# Side chains at a minibinder's interface with PqqD

The target is coenzyme PQQ synthesis protein D (PqqD) from Paenibacillus.

Target sequence: MASYIHKEKFEVLELDGESVILNADAFMVTTLNEVGSFCWSLLHEPCTIRQMIQTVQTHYAVEDESIEQDIEQFVTHLMDCGLIRHAS

Starting binder sequence: MVSVREIIRFLRLLLEILKARGGDSPDALVFEEEIRAAAESDEDEEAVRRFLSRILKRILREFFKQAPFEENPFFYTYKLK

Backbone model:
């Protein structure tokens, strides 16, 4: 199973449970809402999509399995933006 | 807890990125003045933090107001190229 970790070269501000990520080299600004910011915090350490799903379900007391697709899309989007990498 | 000083440093960096992309926007000058006023304020730290939080949200709204990309109720992610 692939695991992911965020890259450490970005300036990040977390405020009111939301995060703003700056990639100054690419002139990119990415914002994450409260749930996205929580998931981002899990990526300080290598994390699989399954681990992220389980952690989110426990933290928000969510039993709806549709969040699996939402988290997969989120991780794919972070990869496409260049914000995370495979932790290998 | 992020400090007022760290928030100000971040906002100034954010504005530098935005100025590099869009040039001399009148909104950027207004934001720079408001950030400077916050840096010089003698209000308590929590009041200053709330003021800076509102500035951050206004900046983000101004730069992303016409370019929302795929929205997910789980998270929002915006990218400024």
């Amino acid at each position: 199973m692939a695991s992911y970790i965020h890259k450490e070269k970005f300036e990040v501000l977390e405020l009111d449970g939301e995060s703003v990520i700056l990639n100054a080299d690419a002139f990119m600004v990415t914002t994450l809402n409260e749930v996205g910011s929580f998931c981002w915090s899990l990526l300080h350490e290598p994390c699989t999509i399954r681990q992220m799903i389980q952690t989110v379900q426990t933290h928000y007391a969510v039993e709806d399995e549709s969040i699996e697709q939402d988290i997969e899309q989120f991780v794919t989007h972070l990869m496409d933006c260049g914000l995370i990498r495979h932790a290998s | 807890m992020v400090s007022v000083r760290e928030i100000i440093r971040f906002l100034r960096l954010l504005l530098e990125i935005l100025k590099a992309r869009g040039g001399d926007s009148p909104d950027a000058l207004v934001f720079e003045e408001e950030i400077r006023a916050a840096a010089e304020s003698d209000e308590d730290e929590e009041a200053v933090r709330r003021f800076l939080s509102r500035i951050l949200k206004r900046i983000l709204r101004e730069f992303f107001k016409q370019a929302p990309f795929e929205e997910n109720p789980f998270f929002y992610t915006y990218k400024l190229k």

All structures and binding effects here are computed estimates, which only experiments could confirm.

## The binder's helices and the target's strands

The first mutant gives the binder phenylalanine in place of Val2, tyrosine in place of Phe10 and lysine in place of Phe74. Predicted affinity falls sharply. Tyr10 keeps the old packing and adds a hydrogen bond to the backbone of target Val20. Lys74 forms a salt bridge with target Asp70 but gives up target Val35 and Ile71. The new polar bonds may not repay that lost hydrophobic contact, though no substitution is tested alone.

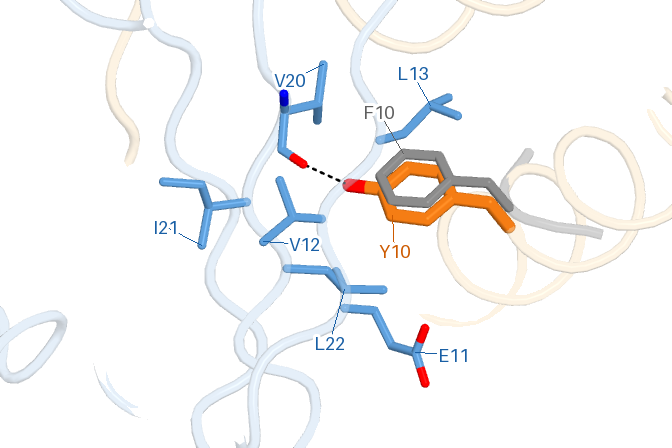
Tyrosine (orange, new) in place of binder Phe10 (gray, old), with target residues including Leu13, Val20 and Leu22 in blue. Dashes in these pictures mark polar contacts in a single prediction; the text follows the consensus of the predictions, so the two can differ.

With glutamine in place of Phe10, phenylalanine in place of Leu14 and arginine in place of Lys79, computed binding drops far below that of the start. Phe10 spans target Glu11, Val12, Leu13, Val20 and Leu22, whereas Gln10 reaches only target Leu13. Binder Arg9 also loses its salt bridge to target Glu11. Phe14 adds contact with target Leu22, apparently too little to compensate.

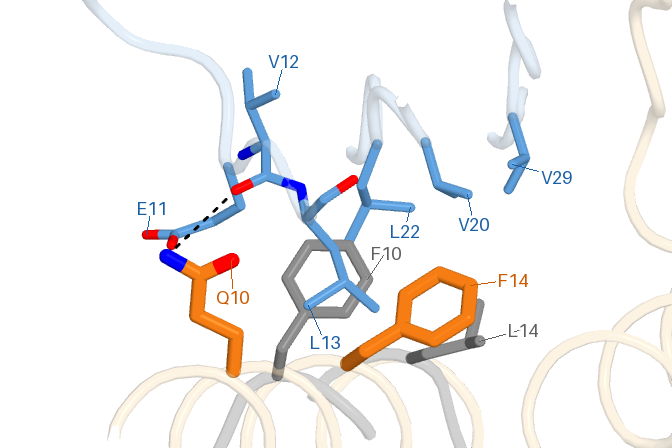
Glutamine in place of binder Phe10 and phenylalanine in place of Leu14, near target Leu13, Leu22 and Val29.

Proline in place of Arg49 comes out behind in the prediction. The arginine only grazes target Leu15, and proline makes no lasting contact. Since proline lacks a backbone amide hydrogen, disturbance of the binder's third helix is a plausible cause.

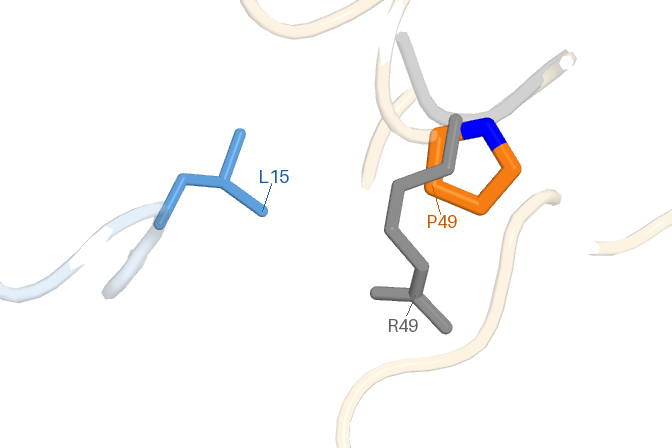
Proline in place of binder Arg49, with target Leu15.

Next come phenylalanine in place of Val2, serine in place of Ala20 and aspartate in place of Leu56. Computed binding goes down steeply. The mutant cannot be placed reliably on the target, so its contacts are unknown. Leu56 normally rests against target Val20, where burying a charge would probably be costly.

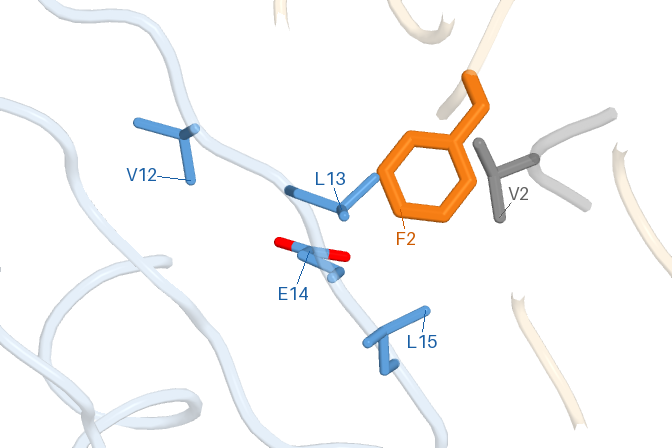
Phenylalanine in place of binder Val2, with target Val12 through Leu15.

## The binder's strands and loops

Isoleucine in place of binder Leu13, asparagine in place of Leu14 and histidine in place of Asn72 leave the design far behind in the prediction. His72 gains a hydrogen bond to the backbone of target Asp70 and packing against target Phe74. In the first helix, however, Ile13 loses target Glu11 and the polar Asn14 loses target Val29, which may outweigh those gains.

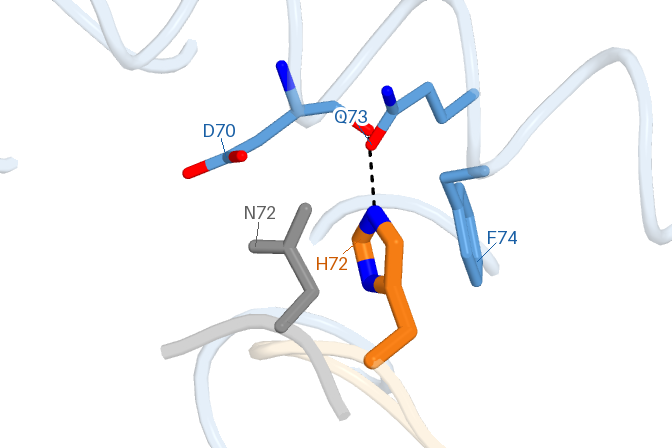
Histidine in place of binder Asn72, beside target Asp70, Gln73 and Phe74.

With proline in place of Val2, threonine in place of Tyr76 and asparagine in place of Lys79, predicted affinity rises. This mutant replaces the start as the incumbent, the design on which further substitutions are made. Pro2 reaches target Leu15 as well as target Leu13. Where Tyr76 merely brushes target Thr31, Thr76 pairs with it backbone to backbone, consistent with threonine's preference for strands. Binder Glu70 and Thr77 both engage target His77, while Asn79 largely releases target Met28. The credit belongs to the combination.

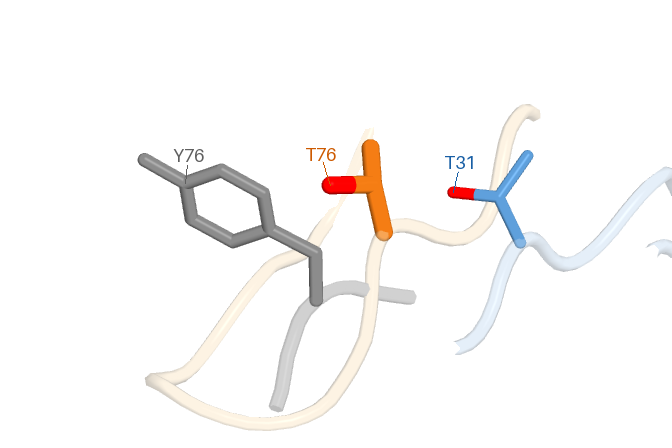
Threonine in place of binder Tyr76, beside target Thr31.

Leucine in place of Arg21, glutamine in place of Arg49 and tyrosine in place of binder Phe74 leave computed binding about level, and the incumbent stays. Neither Leu21 nor Gln49 holds a target contact. Tyr74 loses target Ile67 but still sits among target Val35, Gly36, Asp70, Ile71 and Phe74, suggesting that this largely hydrophobic site accepts either ring.

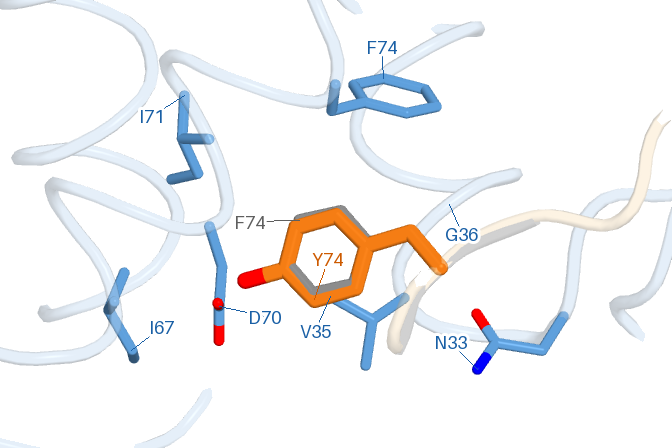
Tyrosine in place of binder Phe74, among target Val35, Ile67, Ile71 and Phe74.

A mutant with alanine in place of Pro2, serine in place of Thr76 and serine in place of Thr77 comes out behind in the prediction. The serines keep the hydrogen bonds to target Thr31 and Thr30, but Ser77 loses target Met28 and His77, and Ala2 scarcely reaches the target. The smaller side chains seem to sacrifice useful packing.

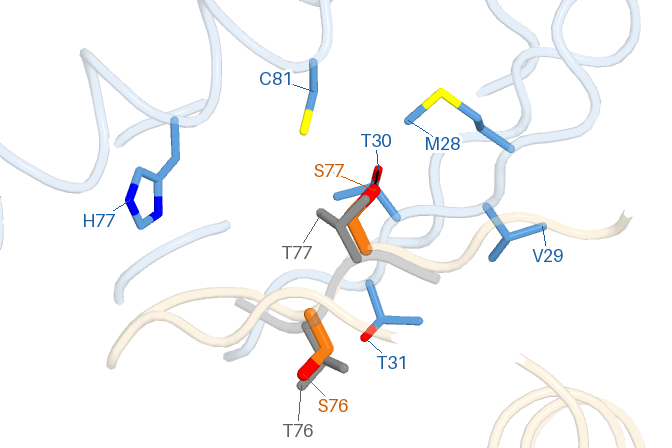
Serines in place of binder Thr76 and Thr77, near target Met28, Thr30, Thr31 and His77.

## The target's sheet face and neighboring helices

Proline in place of Phe10 sends predicted affinity sharply down. Of the broad patch under the ring, only target Leu13 stays in contact with Pro10, and binder Pro2 loses that same leucine. This lone substitution shows that position 10 matters, probably through both its packing and the regularity of the first helix.

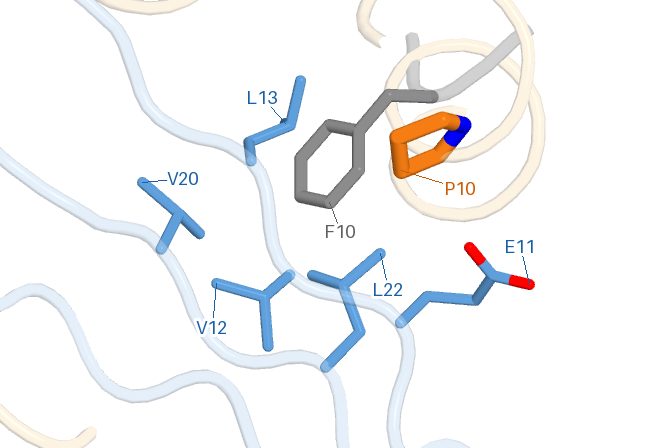
Proline in place of binder Phe10, with target Glu11, Val12, Leu13, Val20 and Leu22.

With glutamine in place of Pro73, tyrosine in place of binder Phe74 and lysine in place of Leu80, predicted affinity is essentially unchanged, so the incumbent remains. The binder shifts: Tyr74 moves to target Gln73, Phe74 and His77, and Lys80 trades target Phe27 for a salt bridge with target Glu34 and contact with target Tyr60. Hydrogen bonds to target Thr30 and Thr31 disappear. Gains and losses appear to cancel.

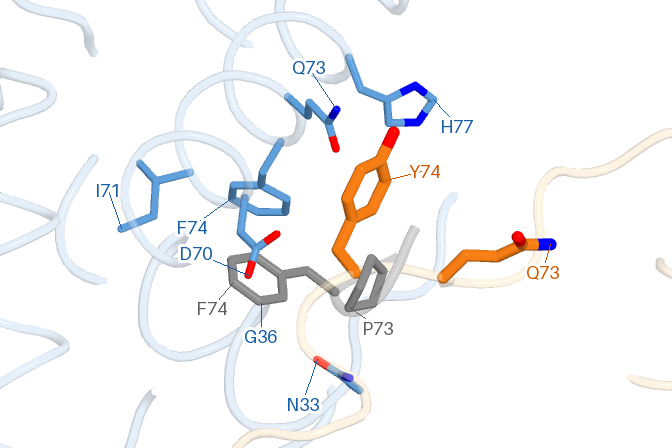
Tyrosine in place of binder Phe74 and glutamine in place of Pro73, near target Asn33, Asp70 and His77.

Lysine in place of Phe10, tryptophan in place of Ala20 and isoleucine in place of Tyr78 bring computed binding down. Trp20 gains packing against target Phe27, and Ile78 preserves the contacts with target Val29. Lys10 hydrogen-bonds to the backbone of target Val12 but abandons target Val20 and Leu22, again suggesting that a polar bond is a poor exchange for covering this patch.

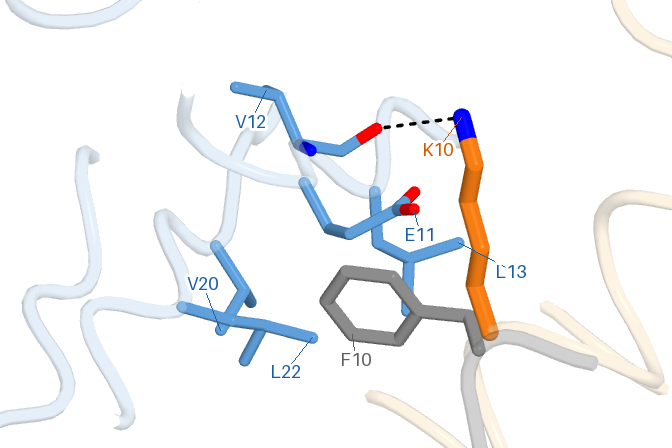
Lysine in place of binder Phe10, with target Val12, Leu13, Val20 and Leu22.

Glycine in place of Asn72 comes out ahead in the prediction and joins the incumbent. Asparagine skims target Asp70, Gln73 and Phe74, and glycine skims only Gln73, so contacts do not explain the gain. Glycine's backbone freedom may ease the adjoining loop, which carries binder Phe74.

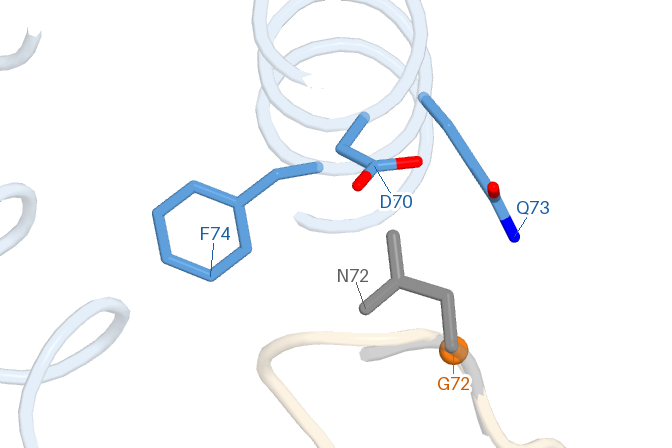
Glycine in place of binder Asn72, near target Asp70, Gln73 and Phe74.

Given lysine in place of Leu14, leucine in place of Tyr78 and leucine in place of Asn79, predicted affinity falls a long way. Lys14 loosens the packing against target Leu22 and Val29, a nonpolar surface that probably suits a charge poorly. Leu78 keeps its backbone bond to target Val29 but no longer packs there, and the salt bridge to target Glu11 is lost. Leu79's new contact with target Met28 does not rescue the combination.

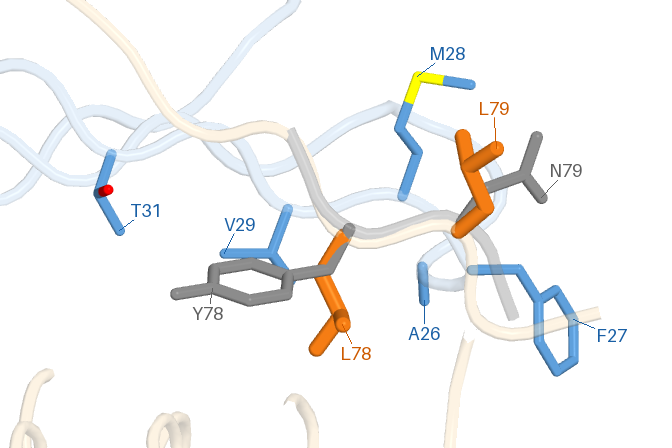
Leucines in place of binder Tyr78 and Asn79, beside target Phe27, Met28 and Val29.

## The rim and center of the interface

Another mutant carries aspartate in place of Leu60, proline in place of Glu70 and tyrosine in place of Pro73. It comes out far behind in the prediction. Each substitution removes packing: Asp60 leaves target Val20 and Thr31, Pro70 leaves target His77, and Tyr73 leaves target Asp70. A charge facing valine and a proline within a strand are both plausible liabilities.

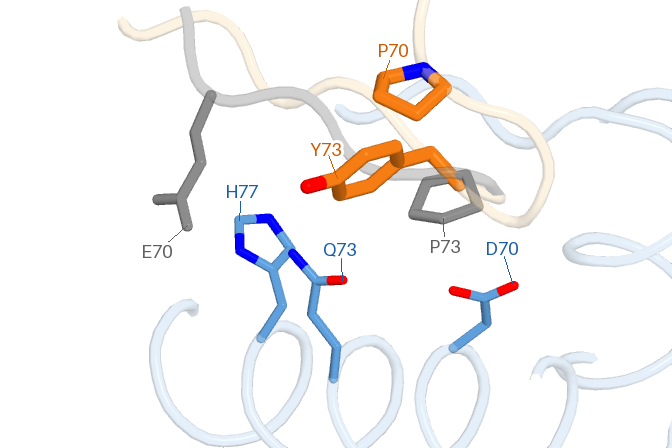
Tyrosine in place of binder Pro73 and proline in place of Glu70, near target Asp70, Gln73 and His77.

With lysine in place of Pro2, computed binding goes down. Lysine retains target Leu13 but misses target Leu15. Proline's compact, nonpolar ring seems better shaped to meet both leucines from this loop.

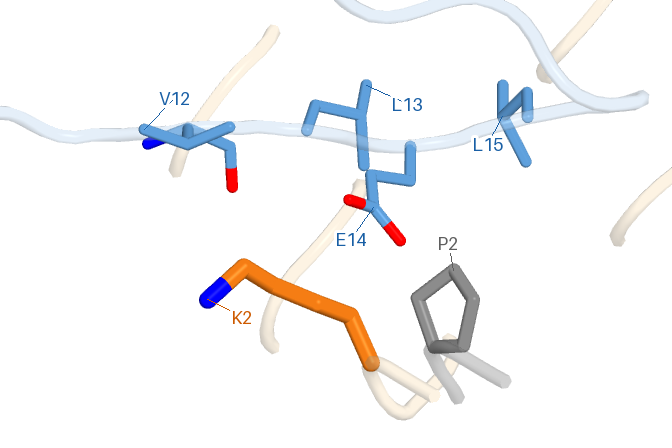
Lysine in place of binder Pro2, with target Val12 through Leu15.

Isoleucine in place of Pro2, isoleucine in place of Leu56 and valine in place of Glu70 lower predicted affinity. Ile2 also misses target Leu15, so hydrophobicity alone may not suffice there. Position 56 switches from target Val20 to target Leu13, while Val70 keeps the contact with target His77.

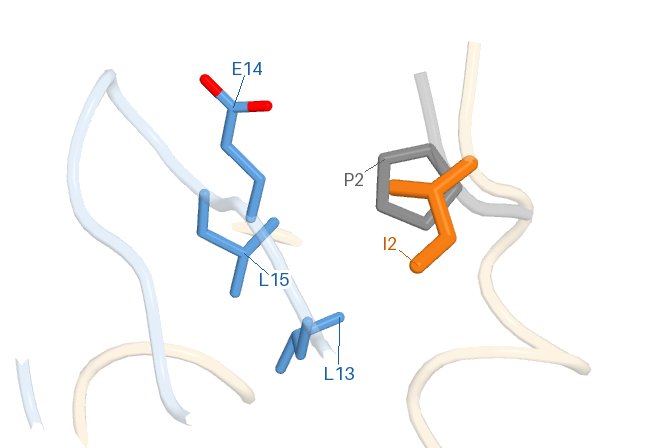
Isoleucine in place of binder Pro2, with target Leu13, Glu14 and Leu15.

Phenylalanine in place of Arg49, tyrosine in place of Phe63 and isoleucine in place of Glu70 put the design behind in the prediction. Phe49 settles against target Leu15 and Ile70 retains target His77, but Tyr63 loses target Val29. Its added hydroxyl may be unwelcome beside that nonpolar side chain.

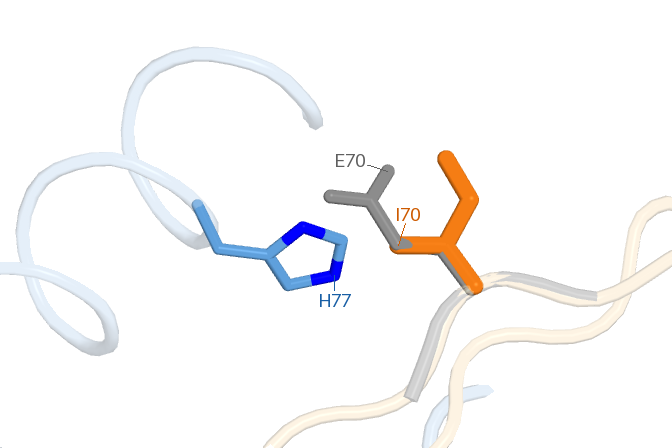
Isoleucine in place of binder Glu70, beside target His77.

With methionine in place of Phe10, serine in place of Asp27 and methionine in place of Leu80, computed binding goes up, and all three enter the incumbent. Met10 covers the old patch except target Val20, which binder Leu14 now takes up. Met80 preserves the backbone bond and packing with target Phe27, and binder position 27 has no stable contact before or after. A flexible hydrophobic chain may fit the sheet well, but Met10's own contribution is not isolated.

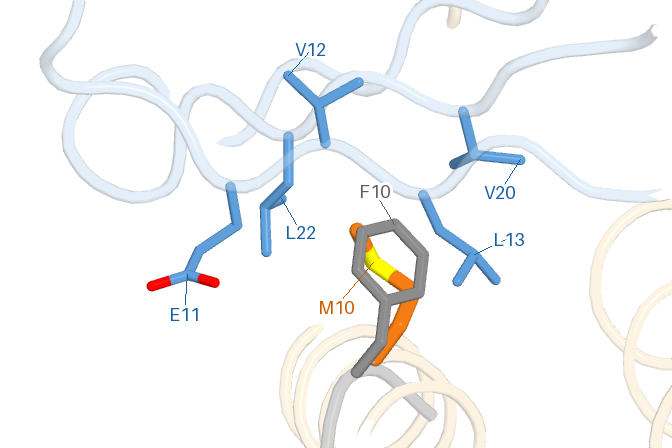
Methionine in place of binder Phe10, with target Glu11, Val12, Leu13, Val20 and Leu22.

Valine in place of Ile17, glutamine in place of Phe63 and methionine in place of Gly72 make predicted affinity fall steeply. The shorter Val17 hardly reaches target Leu22, Gln63 loses target Val29, and binder Leu14 and Leu56 both release target Val20. Met72 gains packing against target Gln73, but the thinner hydrophobic center probably matters more.

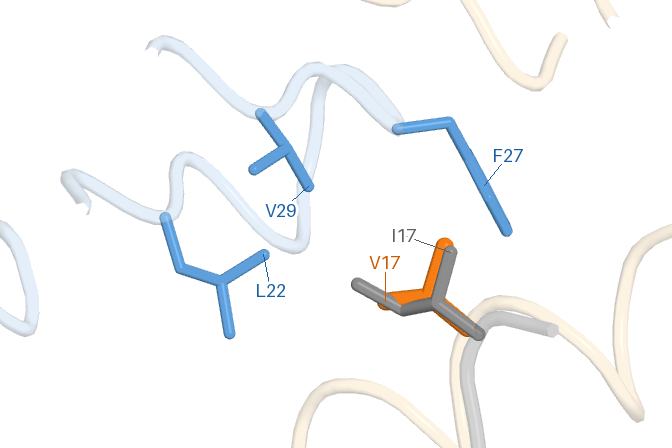
Valine in place of binder Ile17, near target Leu22, Phe27 and Val29.

## The whole interface

The best design comes out far ahead of the start in the prediction, with a confidently modelled interface. It carries Pro2, Met10, Ser27, Gly72, Thr76, Asn79 and Met80.

Final binder sequence: MPSVREIIRMLRLLLEILKARGGDSPSALVFEEEIRAAAESDEDEEAVRRFLSRILKRILREFFKQAPFEEGPFFTTYNMK

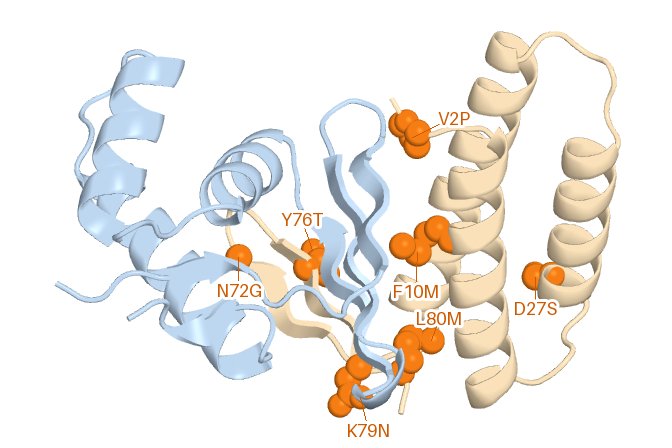
The final complex, with the target pale blue, the binder pale orange and side chains that differ from the start as orange spheres.

The predictions favor a hydrophobic cover over target Leu13, Val20, Leu22 and Val29. Methionine or phenylalanine at binder position 10 is central, supported by binder Ile7, Leu13, Leu14, Ile17, Leu56, Leu60 and Phe63. At the rim, binder Pro2 spans two target leucines and binder Arg9 pairs with target Glu11.

They also favor backbone pairing from binder positions 76, 78 and 80 to target Thr31, Val29 and Phe27, with threonines at binder positions 76 and 77. An aromatic ring at binder position 74 suits the site between the target's helices, with glycine nearby at 72.

The changes to avoid are proline within the binder's helices and, judging from combined substitutions, polar or charged side chains at binder positions 10, 14, 56, 60 and 63, or lysine at 74. In these predictions, an added hydrogen bond or salt bridge seldom makes up for lost hydrophobic packing.